# Swapping side chains on a minibinder for a bacterial Pleckstrin homology domain

The target is a bacterial Pleckstrin homology domain-containing protein from Humibacillus sp. DSM 29435.

Target sequence: MDRVGDVLTDDEDLVAIVATFQRLIAVTSRRLLLLEKSGDYSVIRNNQISSIEVSDGRGQEKFLKIYFGGGLSRTISVPGKRQATAIVSAAAR

Starting binder sequence: MERYVTVFIFIRVSSSVEEVEELLSSIRRIFPGDYTVKYIILKYDENGRVEEVEIRFEAPKSDGTSTKELLRRLAEILLRFLDEVES

A model of the two together, with the target as the first chain:
Amino acid sequence: MDRVGDVLTDDEDLVAIVATFQRLIAVTSRRLLLLEKSGDYSVIRNNQISSIEVSDGRGQEKFLKIYFGGGLSRTISVPGKRQATAIVSAAAR
Amino acid sequence: MERYVTVFIFIRVSSSVEEVEELLSSIRRIFPGDYTVKYIILKYDENGRVEEVEIRFEAPKSDGTSTKELLRRLAEILLRFLDEVES
């Protein structure tokens, strides 16, 4: 039984998936999912995101700092600009 | 109202071309017949190993497969592939 399936609804649209050695990032029409290789996961509802800050990492890597309610934020890394743009665009819908 | 699901798949790896071909075959089996691949981009390192796989495709909303099931199948394929090539 896959925990990812337990958090989604049937009418939710899958928009973007970014996978690395350490995590899988999925954005749907309703939420952003962060699934770690350990099996741990985090869910951020798209309507709770106030802003996303994009910054450069090493090489082509980008960091996304996702701000959500109450001064809280989460930073994730993605391999490049296209992945960052896809996540930001999907989350802003 | 959208009639298509647009999916970007981005994978950062260190793998052989043969391993990537197996991955692409597995992904294709999830989306039989009714999807449109917009592009597949492979980036190679200096040693000829595949460093990055980028896929964009559009699929119509399926009568028989929910978004939940699609994500489950994709996650299994992608995470398994990453585990296999990490070693």
């Amino acid at each position: 039984m896959d925990r990812v399936g337990d958090v989604l609804t049937d009418d939710e649209d899958l928009v973007a998936i970014v996978a690395t050695f350490q995590r899988l990032i999925a954005v749907t029409s309703r939420r952003l999912l962060l699934l770690e290789k350990s099996g741990d996961y985090s869910v951020i509802r798209n309507n709770q995101i106030s802003s996303i800050e994009v910054s450069d990492g090493r090489g082509q890597e980008k960091f996304l700092k996702i701000y959500f309610g109450g001064g809280l934020s989460r930073t994730i890394s993605v391999p490049g600009k296209r992945q960052a743009t896809a996540i930001v665009s999907a989350a802003a819908r | 109202m959208e009639r298509y699901v647009t999916v970007f798949i981005f994978i950062r790896v260190s793998s052989s071309v043969e391993e990537v071909e197996e991955l692409l075959s597995s992904i294709r089996r999830i989306f039989p017949g009714d999807y449109t691949v917009k592009y597949i981009i492979l980036k190679y390192d200096e040693n000829g190993r595949v460093e990055e796989v980028e896929i964009r495709f559009e699929a119509p909303k399926s009568d028989g497969t929910s978004t939940k099931e699609l994500l489950r199948r994709l996650a299994e394929i992608l995470l398994r592939f990453l585990d296999e090539v990490e070693s």

All structures and binding outcomes here are computed predictions, not measurements.

## 1. Candidate I11F/V13I/I41F

Following I11F/V13I/I41F, the binder is predicted to bind about as strongly as before. In its first strand, Ile11 only grazes target Ala19, while the larger Phe11 rests against target Thr20. Binder loop position 13 makes no lasting contact with either side chain, and Phe41 in the second strand loses a faint contact with target Arg82. The extra bulk brings no evident benefit, and the starting sequence remains the best design so far.

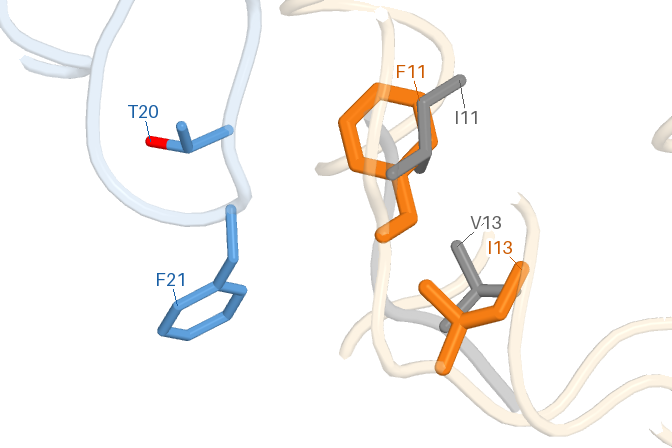
I11F/V13I near target Thr20 and Phe21, with the old binder overlaid on the new pose, old side chains gray, new ones orange and target residues blue. The close-ups each come from a single predicted structure, whose polar contacts are dashed; some don't hold up in repeat predictions, and the text doesn't count them.

## 2. Candidate E2P

The binder receives E2P, and the predicted outcome for binding is essentially no change. Its Glu2 sits in a loop with no stable hold on the target, and Pro2 merely brushes target Val15. Proline restricts the backbone, but that seems to matter little at this fringe position. The swap is dropped.

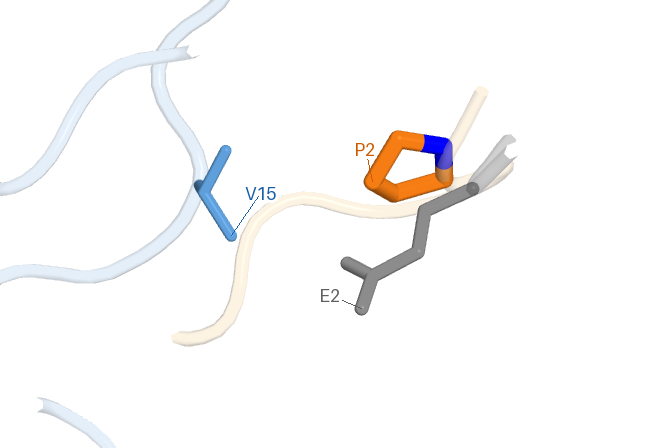
E2P beside target Val15, with the old binder overlaid on the new pose.

## 3. Candidate V5I/R12L/E54D

With V5I/R12L/E54D, affinity is expected to stay roughly put. In the binder's first strand, Ile5 lies against target Leu14 just as Val5 does, and Leu12 meets target Pro79 more fully than Arg12. In the third strand, shortening Glu54 to aspartate gives up a salt bridge with target Arg82. A nonpolar gain may offset an ionic loss, and none of the swaps is kept.

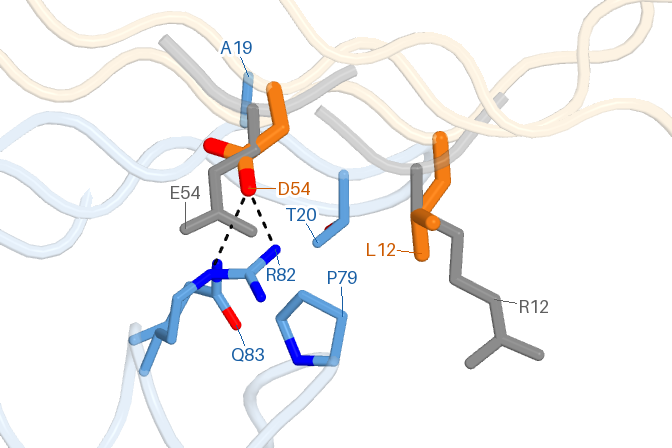
R12L/E54D among target Ala19, Thr20, Pro79, Arg82 and Gln83.

## 4. Candidate F8L/Y39H/L74E

After F8L/Y39H/L74E, the binder is predicted to bind more weakly. Beforehand, its Phe8 touches target Ala86, Tyr39 skims target Arg82, and Leu74 in the second helix covers target Ile17. The candidate cannot be placed reliably on the target, so its contacts are unknown. Putting a charge against nonpolar target Ile17 is a plausible cost, though any of the swaps could contribute. All are discarded.

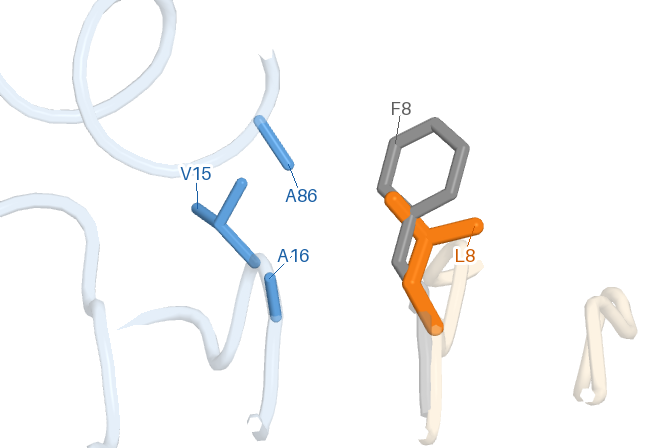
F8L with target Val15, Ala16 and Ala86.

## 5. Candidate F10Q/Y39F/K61F

The change is F10Q/Y39F/K61F, and the computed result is a decline in binding. In the starting binder, Phe10 leans on target Gln83 and loop residue Lys61 forms a salt bridge with target Asp13. Phenylalanine cannot replace that charge pair, which may be part of the cost. The new complex is too uncertain to confirm this, and the starting design stays.

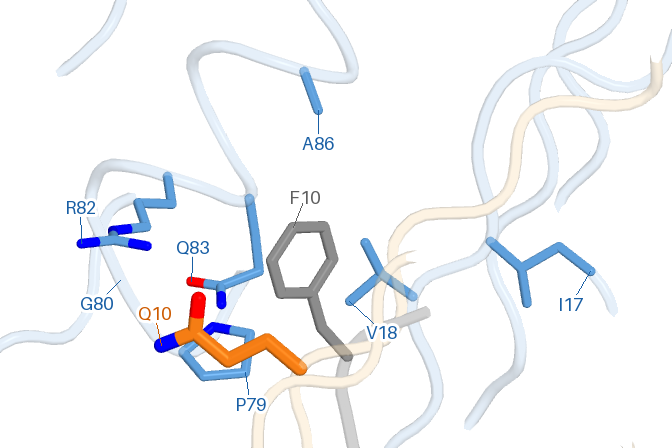
F10Q overlaid on the earlier design's pose, near target Ile17, Val18, Pro79, Gly80, Arg82, Gln83 and Ala86.

## 6. Candidate I9K/R12N/Y39F

With I9K/R12N/Y39F, affinity is expected to decrease. The replaced binder residues make only glancing contacts: Ile9 with target Ile17, Arg12 with target Phe21 and Pro79, and Tyr39 with target Arg82. These do not explain the decline, and no dependable arrangement emerges for the new complex. The swaps are set aside.

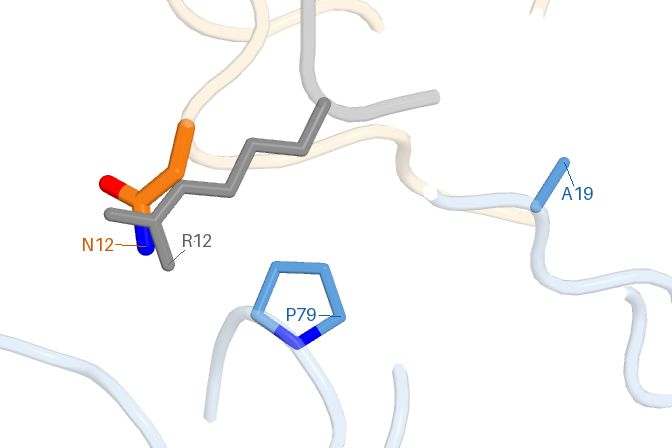
R12N overlaid on the earlier design's pose, near target Ala19 and Pro79.

## 7. Candidate F10D

Following F10D, the binder is predicted to hold the target about as well as before. Its Phe10 has a backbone hydrogen bond to target Ala19 and touches target Gln83, whereas Asp10 lies against target Pro79. Binder Ile11 and Thr67 gain contacts, while Lys68 loses its salt bridge to target Asp10. An aromatic ring at position 10 appears dispensable, but aspartate offers no advantage and is not kept.

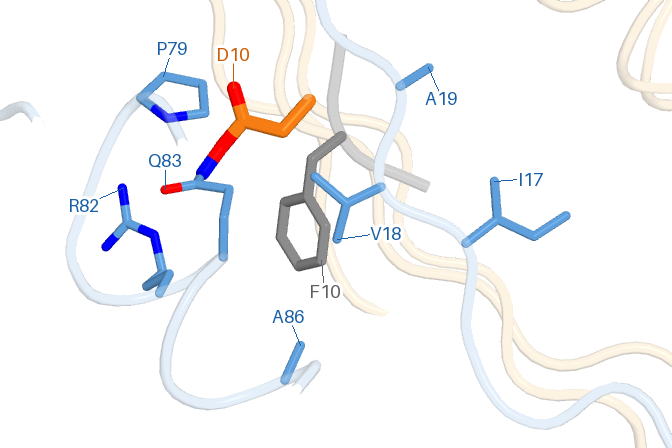
F10D among target Ile17, Val18, Ala19, Pro79, Arg82, Gln83 and Ala86.

## 8. Candidate R12H

A single swap is made, R12H, and the predicted outcome is a large improvement in binding. Binder Arg12 hardly reaches target Phe21 and Pro79. His12 nestles against target Thr20 and Pro79 and forms a backbone hydrogen bond with target Ala19. Along the same binder strand, Phe8 gains a backbone bond to target Val15, and Val7 meets target Leu14.

The compact ring may let the binder and target strands pair more fully, as neighbors do in a β-sheet. Simply removing arginine seems insufficient, since the candidates with leucine or asparagine here bring no gain, although both carry other swaps. This becomes the best design so far.

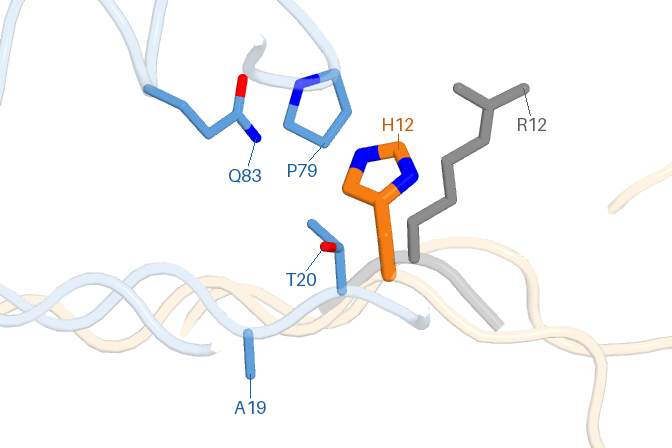
R12H with target Ala19, Thr20, Pro79 and Gln83.

## 9. Candidate F10L/L79W

With F10L/L79W added, affinity is expected to increase. In the binder's second helix, Leu79 reaches only target Leu24, while Trp79 spreads across target Arg23, Leu24, Glu36 and Lys37. A broad indole ring can cover both a leucine and the carbon stems of charged side chains. Binder Leu10 retains the backbone bonds to target Ile17 and Ala19, but no longer presses on target Val18 or Ala86.

Tryptophan looks the likelier contributor, although neither swap is tested alone. Both join His12 in the best design so far.

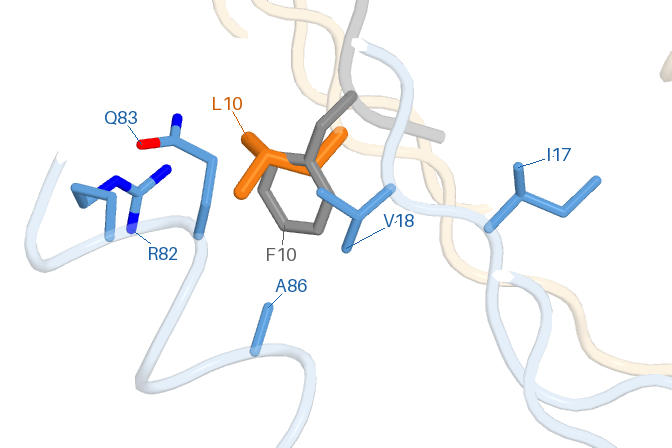
F10L with target Ile17, Val18, Arg82, Gln83 and Ala86.

## 10. Candidate F8E/E52T/T67Q

Following F8E/E52T/T67Q, the modeled binder binds more weakly. It shifts on the target, and the backbone partners of its residue 8 change from target Val15 and Ile17 to Ile17 and Ala19. Charged Glu8 now lies against nonpolar target Val18. Binder Thr52 gives up glutamate's links to target Arg82 and Gln83, and Gln67 bonds to the target backbone at Leu14 instead of Glu12. This candidate cannot separate those effects, and it is dropped.

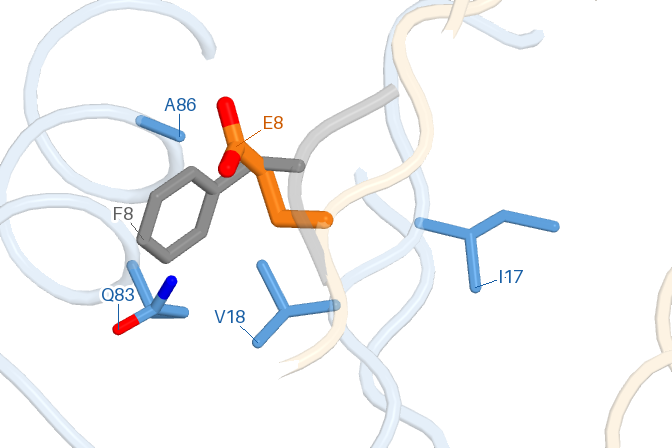
F8E near target Ile17, Val18, Gln83 and Ala86, with the old binder overlaid on the new pose.

## 11. Candidate T67E

The binder receives T67E, and the predicted outcome is a steep decline in binding. Its Thr67, in the second helix, hydrogen-bonds to the backbone of target Glu12 and fits against target Leu14. Glu67 bonds to the backbone of target Leu14 instead and brings a negative charge close to target Asp13, and the binder shifts. Both repulsion and extra length probably suit this acidic target loop poorly. Threonine stays.

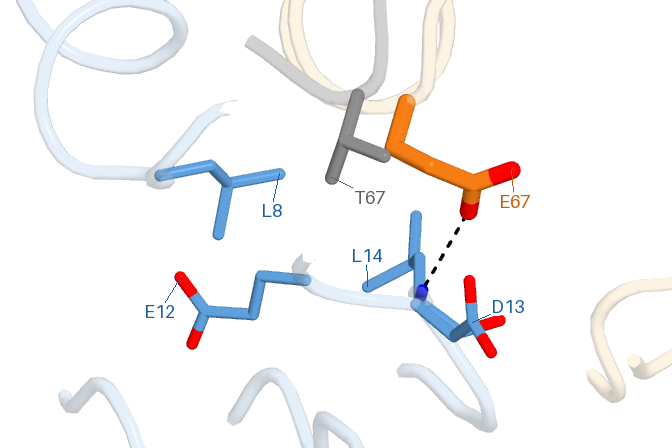
T67E beside target Leu8, Glu12, Asp13 and Leu14.

## 12. Candidate E52T/E54D

In the event of E52T/E54D, predicted affinity stays about level. In the binder's third strand, Thr52 loses the salt bridge to target Arg82 and the hydrogen bond to target Gln83, and only brushes target Gln60. Binder Asp54, however, keeps its position's bridge to target Arg82 and picks up target Gln83. One acid may be enough here. The pair is not carried forward.

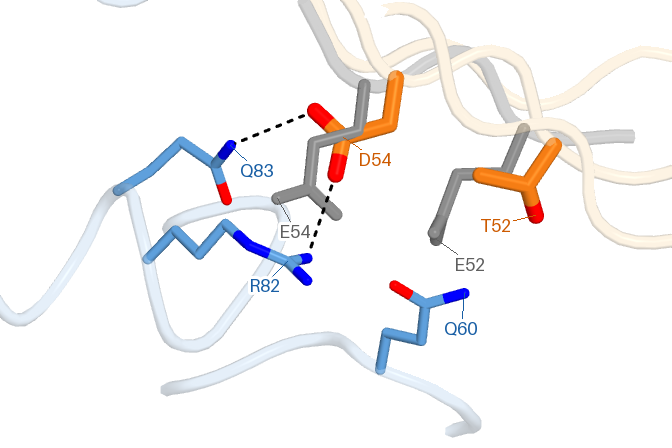
E52T/E54D near target Gln60, Arg82 and Gln83, with the old binder overlaid on the new pose.

## 13. Candidate F8E/T67Q

After F8E/T67Q, the binder is predicted to bind much more weakly. Its Glu8 gains a salt bridge with target Arg82 but loses the contact with target Ala16 and the backbone bond to target Val15. Binder Gln67 again abandons target Glu12, and His12 loses its backbone bond to target Ala19. A new charge pair apparently cannot make up for these losses.

Candidate 10 differs only by E52T and suffers less, so Thr52 seems to soften the damage in that setting. The best design so far is unchanged.

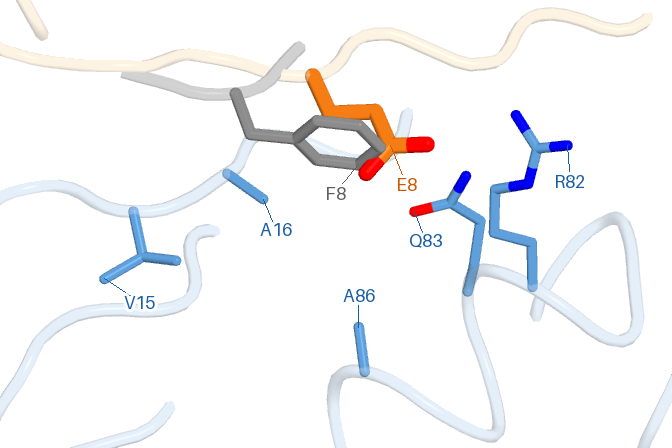
F8E with target Val15, Ala16, Arg82, Gln83 and Ala86.

## 14. Candidate W79N/L82Q

The second helix receives W79N/L82Q, and the computed result is a large decline in binding. Binder Asn79 holds none of tryptophan's contacts, and Gln82 only skims target Thr20 and Phe21, whereas Leu82 sits against the Phe21 ring. The binder also changes position. These polar amides probably offer too little nonpolar surface for this patch, though their separate costs are unknown. Trp79 and Leu82 remain.

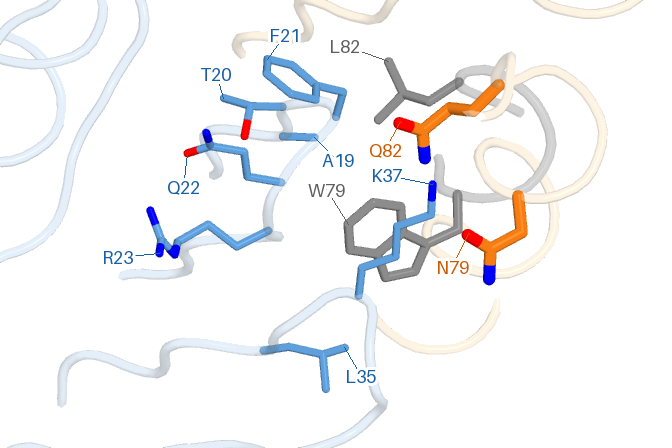
W79N/L82Q among target Ala19, Thr20, Phe21, Gln22, Arg23, Leu35 and Lys37.

## 15. Candidate R3K/N47R/E52T

With R3K/N47R/E52T, affinity is expected to rise. Binder loop positions 3 and 47 have no lasting target contact before or after, and Thr52 trades links to target Arg82 and Gln83 for a light touch on target Gln60. The strand pairing slides, so that binder Thr6 replaces Phe8 opposite target Val15, and Val5 meets target Leu14 and Ala16.

Similar sliding appears in candidates that fare worse, so the contacts do not clearly explain the gain. The swaps enter the best design so far together.

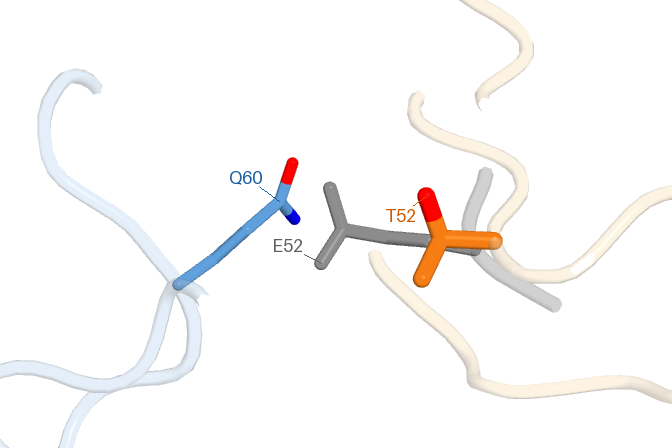
E52T beside target Gln60, with the old binder overlaid on the new pose.

## 16. Candidate K68G

Following K68G, the binder is predicted to bind more weakly. Its Lys68, in the second helix, lies over target Gly5 and forms a salt bridge with target Asp6. Gly68 makes only faint contact with target Gly5 and Leu8, and the binder shifts. Losing the charge pair is a likely cost, and flexible glycine may also loosen the helix. Lysine is retained.

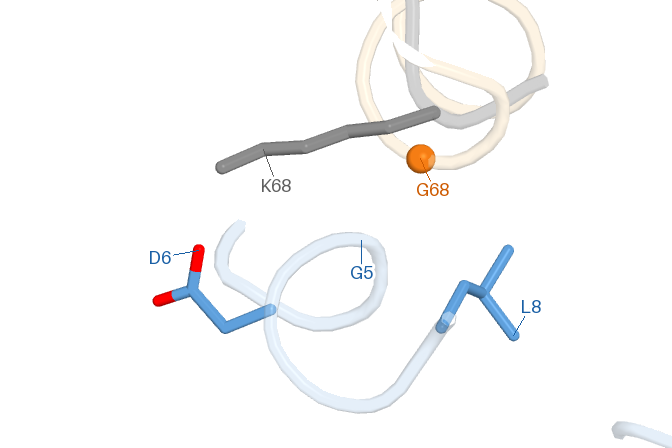
K68G with target Gly5, Asp6 and Leu8.

## 17. Candidate F8E/K68G

The change is F8E/K68G, and the modeled outcome is a decline in binding. In the best design so far, Phe8 sits among target Val18, Arg82, Gln83 and Ala86. Glu8 exchanges that packing for a salt bridge to target Arg82, while Gly68 again loses target Asp6. K68G alone gives a comparable decline, so the effect of Glu8 is unclear beyond its failure to rescue the design. Neither swap is kept.

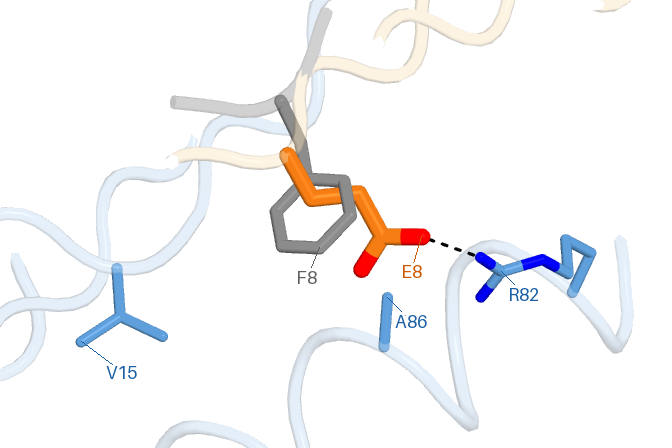
F8E near target Val15, Arg82 and Ala86, with the old binder overlaid on the new pose.

## 18. Candidate I30V/T67Q/K68G

With I30V/T67Q/K68G, affinity is expected to fall sharply. Position 30, in the binder's first helix, has no stable target contact either way. Binder Gln67 moves its hydrogen bond from the backbone of target Glu12 to that of Leu14, Gly68 lacks the bridge to target Asp6, and Leu10 loses its backbone bond to target Ala19.

The decline exceeds that of K68G alone. Gln67 is the likelier added cause, since every candidate replacing Thr67 fares worse, but an effect of Val30 on the fold cannot be excluded. The swaps are discarded.

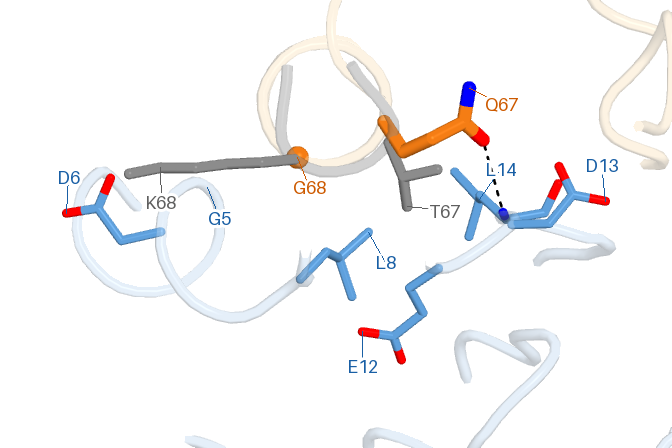
T67Q/K68G among target Gly5, Asp6, Leu8, Glu12, Asp13 and Leu14.

## What the target wants from a binder

The overall best is candidate 15, which carries R3K/F10L/R12H/N47R/E52T/L79W. It is predicted to bind far better than the starting design, with a confidently modeled interface.

Final binder sequence: MEKYVTVFILIHVSSSVEEVEELLSSIRRIFPGDYTVKYIILKYDERGRVETVEIRFEAPKSDGTSTKELLRRLAEILWRFLDEVES

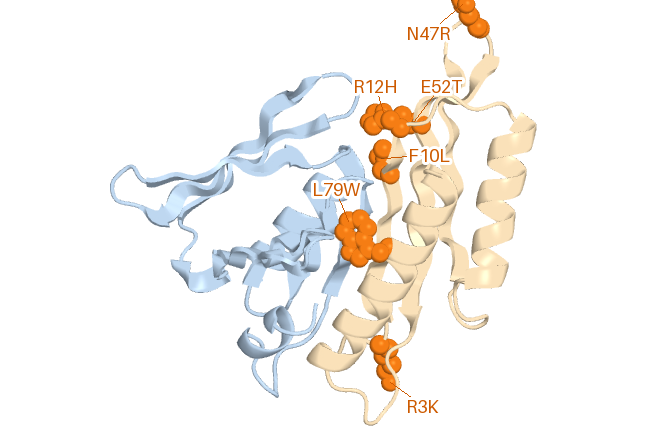
The whole final complex, with the target pale blue, the binder pale orange and side chains that differ from the start as orange spheres.

The predictions favor a binder strand that pairs with the backbone of target Val15, Ile17 and Ala19, here through Thr6, Phe8 and Leu10. Phenylalanine suits position 8, while position 10 is more tolerant. Histidine at 12 gives the clearest single gain, although it is not among the main contacts of the final model.

In the binder's second helix, they favor nonpolar side chains: Leu74 and Leu78 over target Ile17, Leu82 against target Phe21, and a broad Trp79 across target Leu24 and its charged neighbors. The same helix does best with a short hydrogen-bonding Thr67 beside target Glu12 and a positive Lys68 facing target Asp6. Binder Lys61, Glu54 and Asp83 add salt bridges to target Asp13, Arg82 and Lys37, respectively, while the acid at binder position 52 is dispensable.

The predictions argue most directly against glutamate at binder position 67 and glycine at 68. On the less certain evidence of combined swaps, they also disfavor glutamine at 67, acids at 8 or 74, and polar amides at 79 and 82.